# Reading the interface of a minibinder, one mutant at a time

The surface this binder covers is mostly helical, with neighboring strands and loops. It belongs to a polymerase nucleotidyl transferase domain-containing protein from Brevundimonas, and the binder is an 88-residue miniprotein. Every structure and outcome here is computed, and no binding has been measured.

Target sequence: MDRPQTLLDQALAAVREERPTARALGVELIGIVGSVARGEARADSDVDIVYDVVGRPTLFDLGAIVVELEDRLGRPVDLIGREAMKPDRWAYMGRDLVVA

Starting binder: NIIIEILRKFLIYSRKEVAKAIIILIILIEILEKRGDEESKKIVKMLKRLLRIAKKLLEQFEENEENEEEEEDEDEEEFRRLRRRRRQ

All substitutions are in the binder. Each mutant is made from the running best and compared with it, beginning with the starting design.

## 1. Positions 21, 49 and 50

Binder Ala21 grazes target Leu59, Arg49 lies against target Val67 and forms a salt bridge with Glu70, and Leu50 rests on target Phe60. What do p.Ala21Gln, p.Arg49His and p.Leu50Thr do together?

They are predicted to destabilize the complex, and the mutant has no reliable pose. Changing a charged and a hydrophobic contact at once may be too much here, but no single substitution can be blamed.

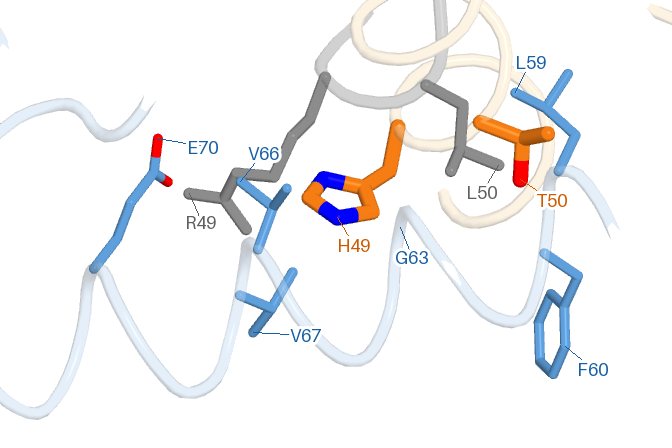
Substitutions p.Arg49His and p.Leu50Thr near target Phe60, Val67 and Glu70, with old side chains gray, new ones orange and target residues blue. Throughout, dashed lines are the polar contacts of just the one model drawn; only those that persist from model to model count as bonds in the text.

## 2. Positions 10, 11 and 21

Binder Phe10 makes a backbone hydrogen bond with target Leu59, Leu11 touches target Arg56, and Ala21 skims target Leu59. How does a mutant with p.Phe10Tyr, p.Leu11Phe and p.Ala21Leu fare?

It is inferior by the score. Its placement is uncertain, so contacts cannot explain the loss.

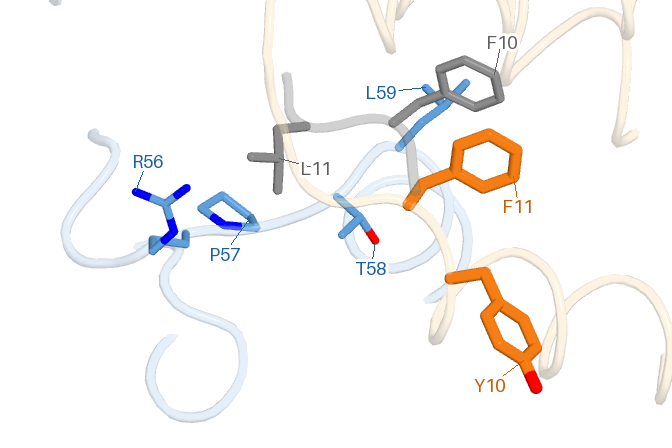
Substitutions p.Leu11Phe and p.Phe10Tyr, overlaid on the earlier pose beside target Arg56 through Leu59.

## 3. Positions 25, 50 and 57

Binder Leu25 and Leu57 both brush target Leu59, with Leu57 also near target Tyr51 and Leu62, while Leu50 meets target Phe60. What follows from p.Leu25Tyr, p.Leu50Val and p.Leu57Phe?

The trio is predicted to destabilize the complex, leaving no dependable pose. Two new rings might crowd the packing, or the shorter valine might loosen it.

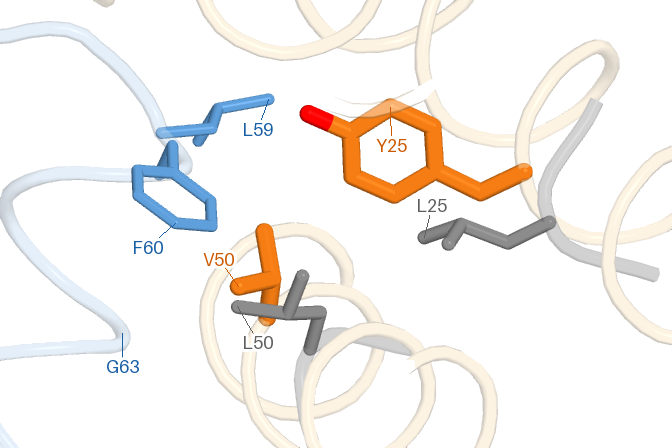
Substitutions p.Leu50Val and p.Leu25Tyr with target Leu59, Phe60 and Gly63.

## 4. Position 46

Binder Met46 leans on target Phe60. What is the effect of p.Met46Ile?

The score is essentially unchanged, and the starting design remains the running best. Ile46 makes no persistent target contact, which suggests that the methionine contributes little.

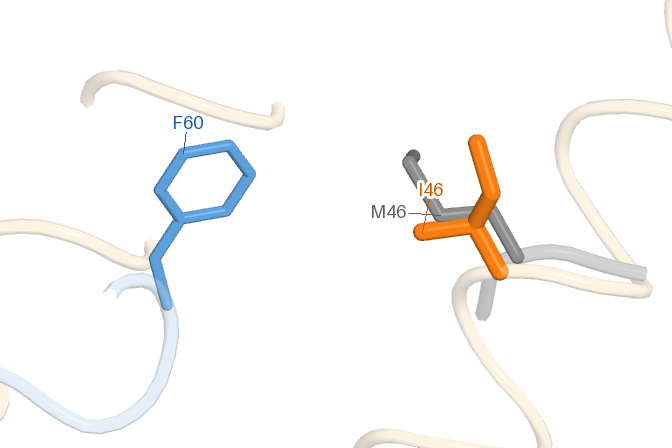
Substitution p.Met46Ile beside target Phe60.

## 5. Positions 50 and 53

Binder Leu50 contacts target Phe60, and Ile53 sits against target Leu59, Leu62 and Val66. How do p.Leu50Asn and p.Ile53Trp compare?

By the score, the mutant is inferior, and it cannot be placed with confidence. Asparagine offers this hydrophobic patch little nonpolar surface, and tryptophan may be too bulky.

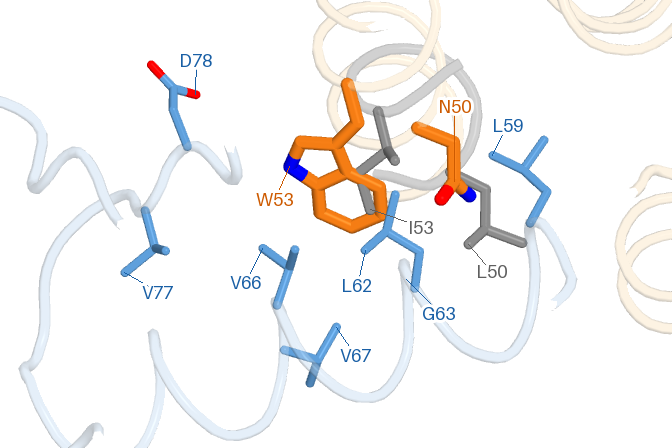
Substitutions p.Ile53Trp and p.Leu50Asn with target Leu59, Leu62 and Val66.

## 6. Positions 11, 46 and 49

Binder Leu11 touches target Arg56, Met46 touches target Phe60, and Arg49 reaches target Val67 and Glu70. What happens with p.Leu11Phe, p.Met46Ile and p.Arg49His?

This combination is predicted to stabilize the complex and becomes the running best. Phe11 meets target Thr58, while Ile46 has no lasting contact. His49 gives up the salt bridge but hydrogen-bonds to the backbone of target Gly63 and nestles against Gly63, Val66 and Val67. Glycine's lack of a side chain may let the ring approach closely. Still, Phe11 and His49 each appear in an earlier inferior mutant, so context seems to matter.

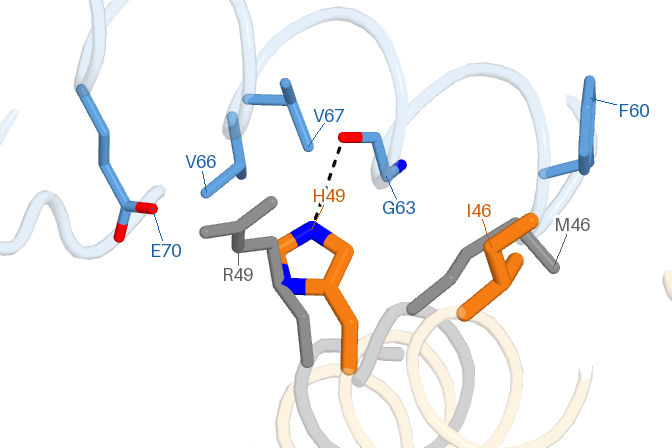
Substitutions p.Arg49His and p.Met46Ile with target Phe60, Gly63, Val66, Val67 and Glu70.

## 7. Positions 25, 63 and 64

Binder Leu25 just reaches target Leu59, and Glu63 forms a salt bridge with target Arg89. Binder Asn64 hydrogen-bonds to the backbone of target Ala84 and touches Met85 and Lys86. What comes of p.Leu25Lys, p.Glu63Arg and p.Asn64Tyr?

The mutant is far inferior by the score and lacks a trustworthy pose. Arginine facing target Arg89 could turn attraction into repulsion, though the other substitutions may also contribute.

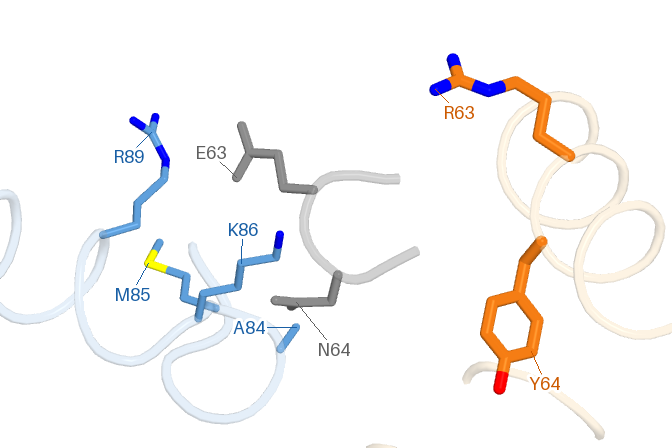
Substitutions p.Asn64Tyr and p.Glu63Arg, overlaid on the earlier pose near target Ala84, Met85, Lys86 and Arg89.

## 8. Position 21

Binder Ala21 makes only glancing contact with target Leu59. What does p.Ala21Gln do alone?

It is superior by the score and is carried forward. Gln21 hardly touches target Leu59 either, but binder Gln60 gains a hydrogen bond to the backbone of target Leu79. The benefit may therefore be indirect.

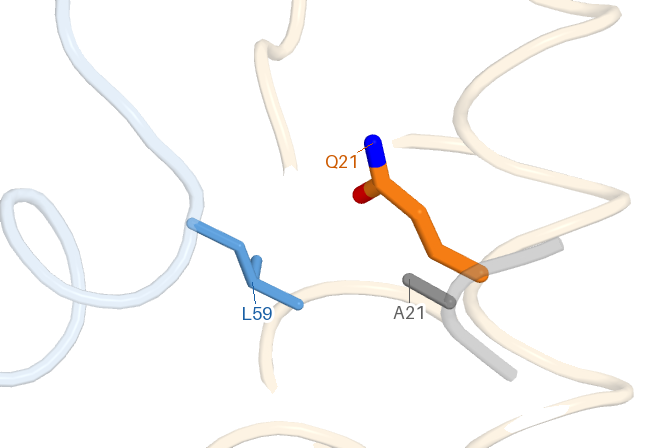
Substitution p.Ala21Gln near target Leu59.

## 9. Positions 10 and 11

Binder Phe10 lies on target Leu59 and shares a backbone hydrogen bond with it, while Phe11 covers target Arg56 and Thr58. How do p.Phe10Tyr and p.Phe11Leu perform?

The pair is predicted to destabilize the complex greatly, and no convincing pose emerges. Both mutants carrying Tyr10 are inferior, so its hydroxyl may fit poorly, but losing the Phe11 ring could matter too.

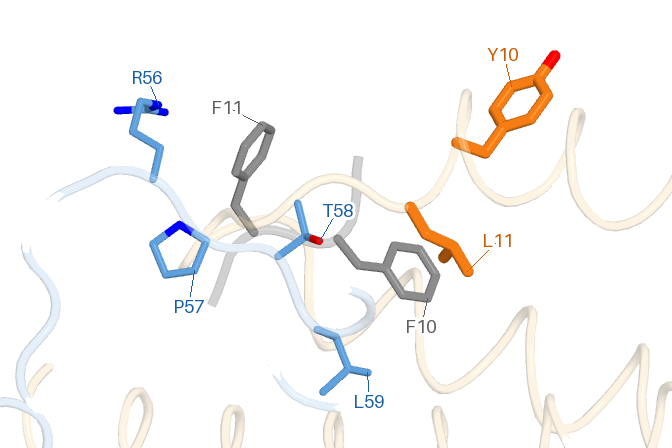
Substitutions p.Phe11Leu and p.Phe10Tyr, overlaid on the earlier pose beside target Arg56 through Leu59.

## 10. Positions 4, 22 and 42

Binder Ile4 brushes target Phe60, whereas Ile22 and Lys42 have no consistent target contact. What results from p.Ile4Glu, p.Ile22Val and p.Lys42Arg?

The mutant is comparable by the score and is not kept. None of the new residues holds a target contact. Binder Arg52 gains salt bridges with target Glu70 and Asp78, while binder Asn64 loses its hydrogen bond to target Ala84, changes that may cancel.

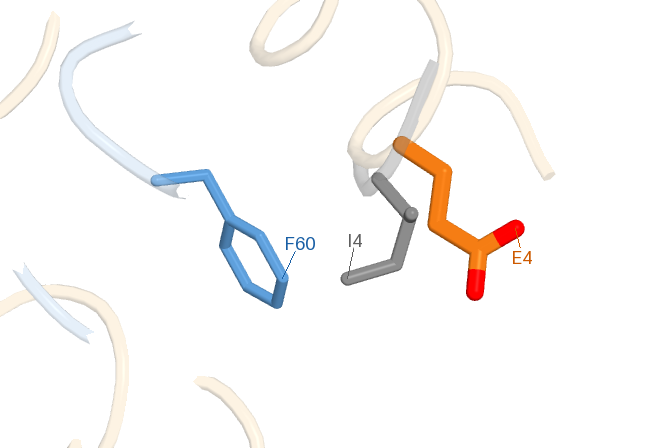
Substitution p.Ile4Glu near target Phe60.

## 11. Positions 21 and 65

Binder Gln21 skims target Leu59, and Glu65 has no regular partner on the target. What do p.Gln21Ala and p.Glu65Lys bring?

A large destabilization of the complex is predicted, with the pose unresolved. Reverting position 21 undoes an earlier gain, and the charge reversal may add to the cost, but direct contacts explain little.

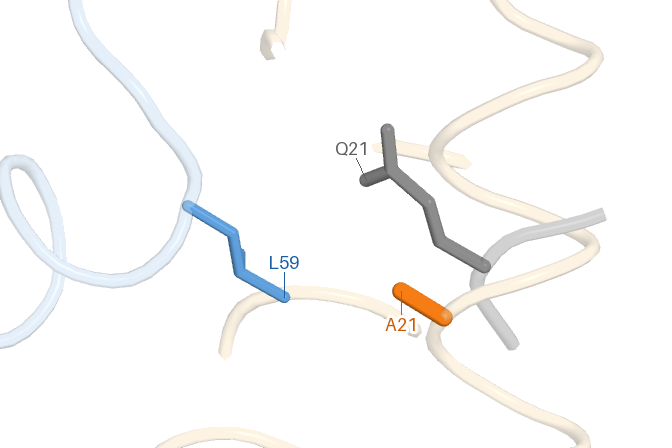
Substitution p.Gln21Ala near target Leu59.

## 12. Position 18

Binder Val18, in the second helix, makes no sustained contact with the target. What is the effect of p.Val18Pro?

By the score it is far inferior, and its position on the target is uncertain. Proline lacks the amide hydrogen used in helical hydrogen bonds, so it probably disturbs the binder's fold.

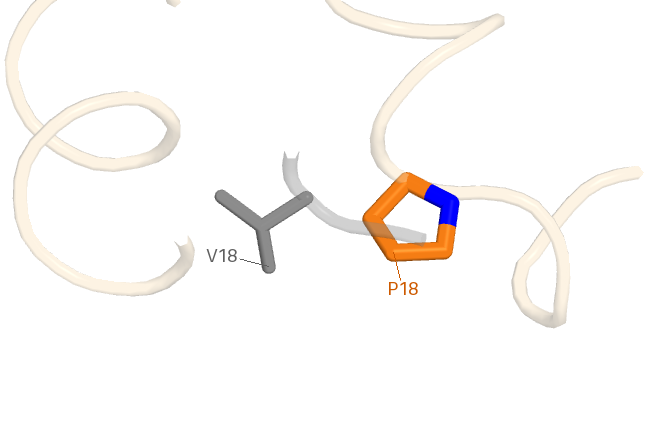
Substitution p.Val18Pro, with no target residue close enough to draw.

## 13. Position 61

Binder Phe61 rests against target Ala84. How does p.Phe61Ile fare?

This single substitution is predicted to destabilize the complex severely, leaving no credible pose. Isoleucine is also hydrophobic, so the ring's size or flatness likely matters, either at the target or within the binder.

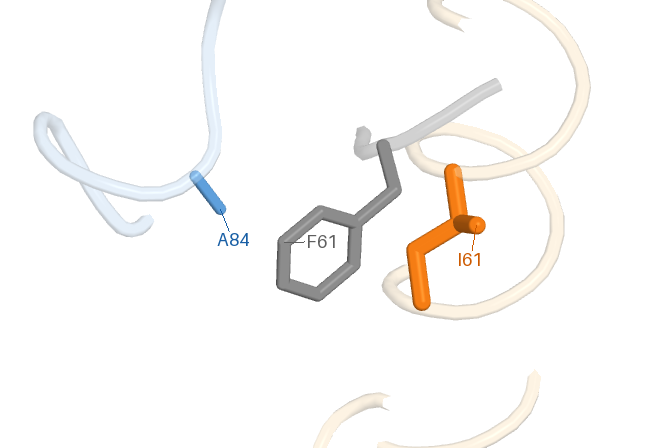
Substitution p.Phe61Ile beside target Ala84.

## 14. Positions 11 and 53

Binder Phe11 touches target Arg56 and Thr58, and Ile53 spans target Leu59, Leu62, Gly63 and Val66. What happens with p.Phe11Thr and p.Ile53Leu?

The mutant is inferior by the score. Thr11 keeps no stable contact, Leu53 retains only target Leu59 and Leu62, and binder Ile12 lets go of target Thr58. Thinner packing at both sites is a plausible cause.

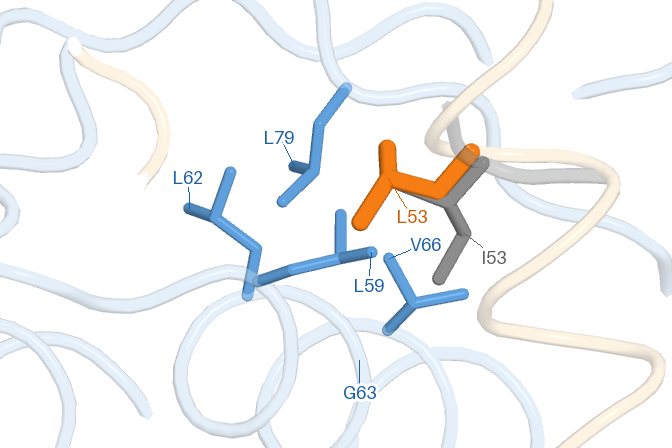
Substitution p.Ile53Leu with target Leu59, Leu62, Gly63 and Val66.

## 15. Positions 11 and 50

Binder Phe11 lies over target Arg56 and Thr58, and Leu50 over target Leu59 and Phe60. What follows from p.Phe11Met and p.Leu50Arg?

They are predicted to destabilize the complex strongly, and the binder has no well-defined placement. A long, charged side chain probably suits this nonpolar patch poorly, although the lost ring is also a suspect.

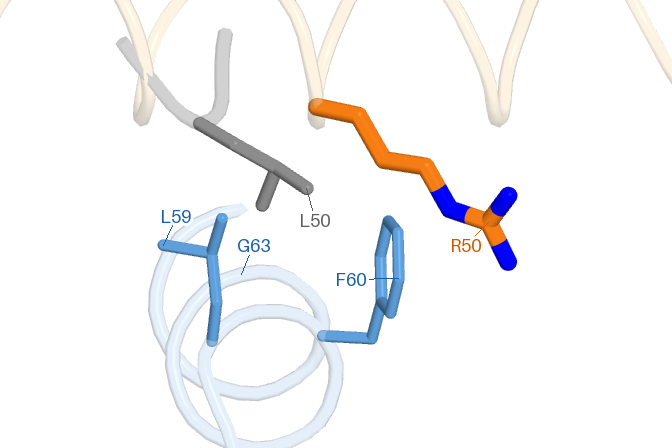
Substitution p.Leu50Arg with target Leu59, Phe60 and Gly63.

## 16. Positions 57 and 60

Binder Leu57 grazes target Tyr51 and Leu62, while Gln60 hydrogen-bonds to the backbone of target Leu79 and Gly81. How do p.Leu57Phe and p.Gln60Ser compare?

This mutant is far inferior by the score, with no reliable pose. Serine may be too short for those hydrogen bonds, and phenylalanine, also present in mutant 3, may crowd its neighbors.

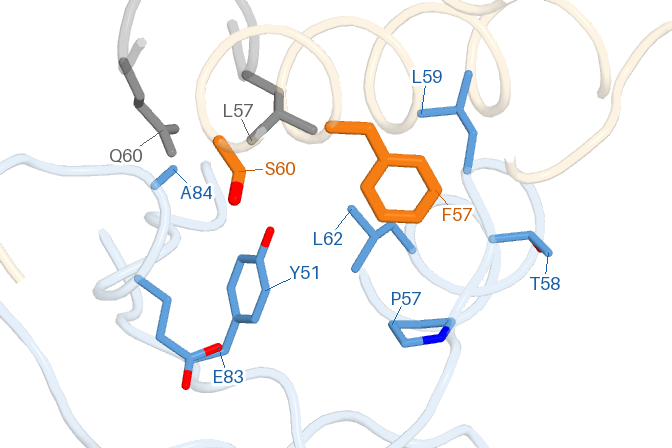
Substitutions p.Gln60Ser and p.Leu57Phe, overlaid on the earlier pose near target Tyr51, Leu62 and Ala84.

## 17. Positions 42 and 50

Binder Lys42 has no lasting target contact, and Leu50 sits on target Leu59 and Phe60. What do p.Lys42Arg and p.Leu50Thr do?

They are predicted to stabilize the complex, giving a new running best with a shifted pose. Arg42 forms a salt bridge with target Glu68. Thr50 keeps both packing partners and adds a hydrogen bond to the backbone of target Leu59.

Binder Arg8 now hydrogen-bonds to target Thr58 and pairs with Asp61. Binder Phe11 leaves target Thr58 and takes over the backbone bond to Leu59 from Phe10, which also loses its packing there. Threonine's methyl and hydroxyl may suit a nonpolar patch with exposed backbone, but it is never tested alone, and mutant 1 carries it without benefit.

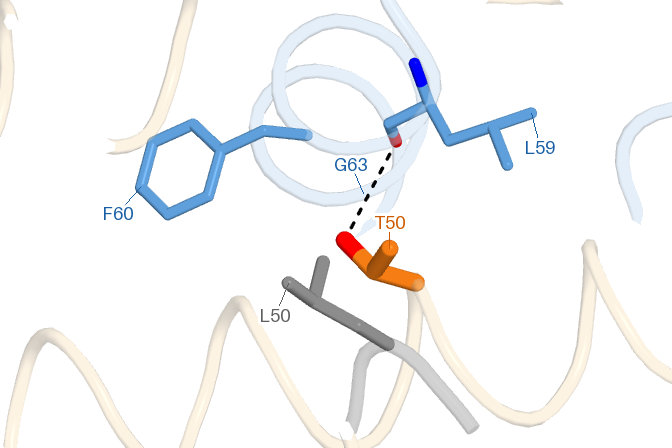
Substitution p.Leu50Thr with target Leu59, Phe60 and Gly63.

## 18. Positions 7 and 85

Binder Leu7 contacts target Phe60, and Arg85 has no persistent target partner. What comes of p.Leu7Ile and p.Arg85Lys?

The mutant is superior by the score and is kept. Ile7 still meets target Phe60, and Lys85 has no partner either. Binder Arg42 loses its salt bridge with target Glu68, and binder Ile46 loses a contact with target Val67, so the contacts do not account for the gain.

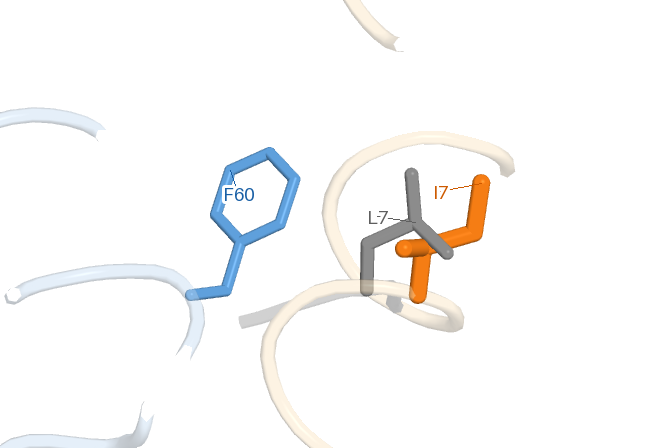
Substitution p.Leu7Ile beside target Phe60.

## What this target wants from a binder

Mutant 18 is the overall best, far superior to the start by the score and with a confidently predicted interface. It carries p.Leu7Ile, p.Leu11Phe, p.Ala21Gln, p.Lys42Arg, p.Met46Ile, p.Arg49His, p.Leu50Thr and p.Arg85Lys.

Final binder: NIIIEIIRKFFIYSRKEVAKQIIILIILIEILEKRGDEESKRIVKILKHTLRIAKKLLEQFEENEENEEEEEDEDEEEFRRLRRKRRQ

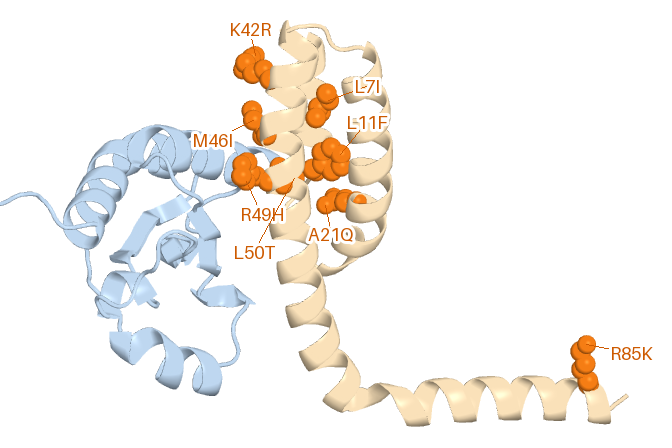
The final complex, with the target pale blue, the binder pale orange and side chains that differ from the start as orange spheres.

The predictions favor hydrophobic cover for target Leu59, Phe60 and Leu62. Binder Ile4, Ile7, Ile46 and Leu47 surround target Phe60, Tyr13 reaches target Val53, Leu59 and Leu62, and Ile53 meets target Leu62. Binder Phe11 and the small, polar Thr50 hydrogen-bond to the backbone of target Leu59, while the compact His49 ring lies on target Gly63 and Val66 and hydrogen-bonds to Glu70.

Around this core, the models favor positive side chains opposite acidic ones: binder Arg8, Lys45 and Arg52 pair with target Asp61, Asp71 and Asp78, respectively. They also favor glutamine at binder position 21 and phenylalanine at 61.

The clearest changes to avoid are proline at binder position 18 and isoleucine at 61. With less certainty, because they come in combinations, the predictions disfavor tyrosine at 10, losing the ring at 11, arginine at 50, bulky aromatics at 53 or 57, serine at 60 and charge reversals at 63 or 65.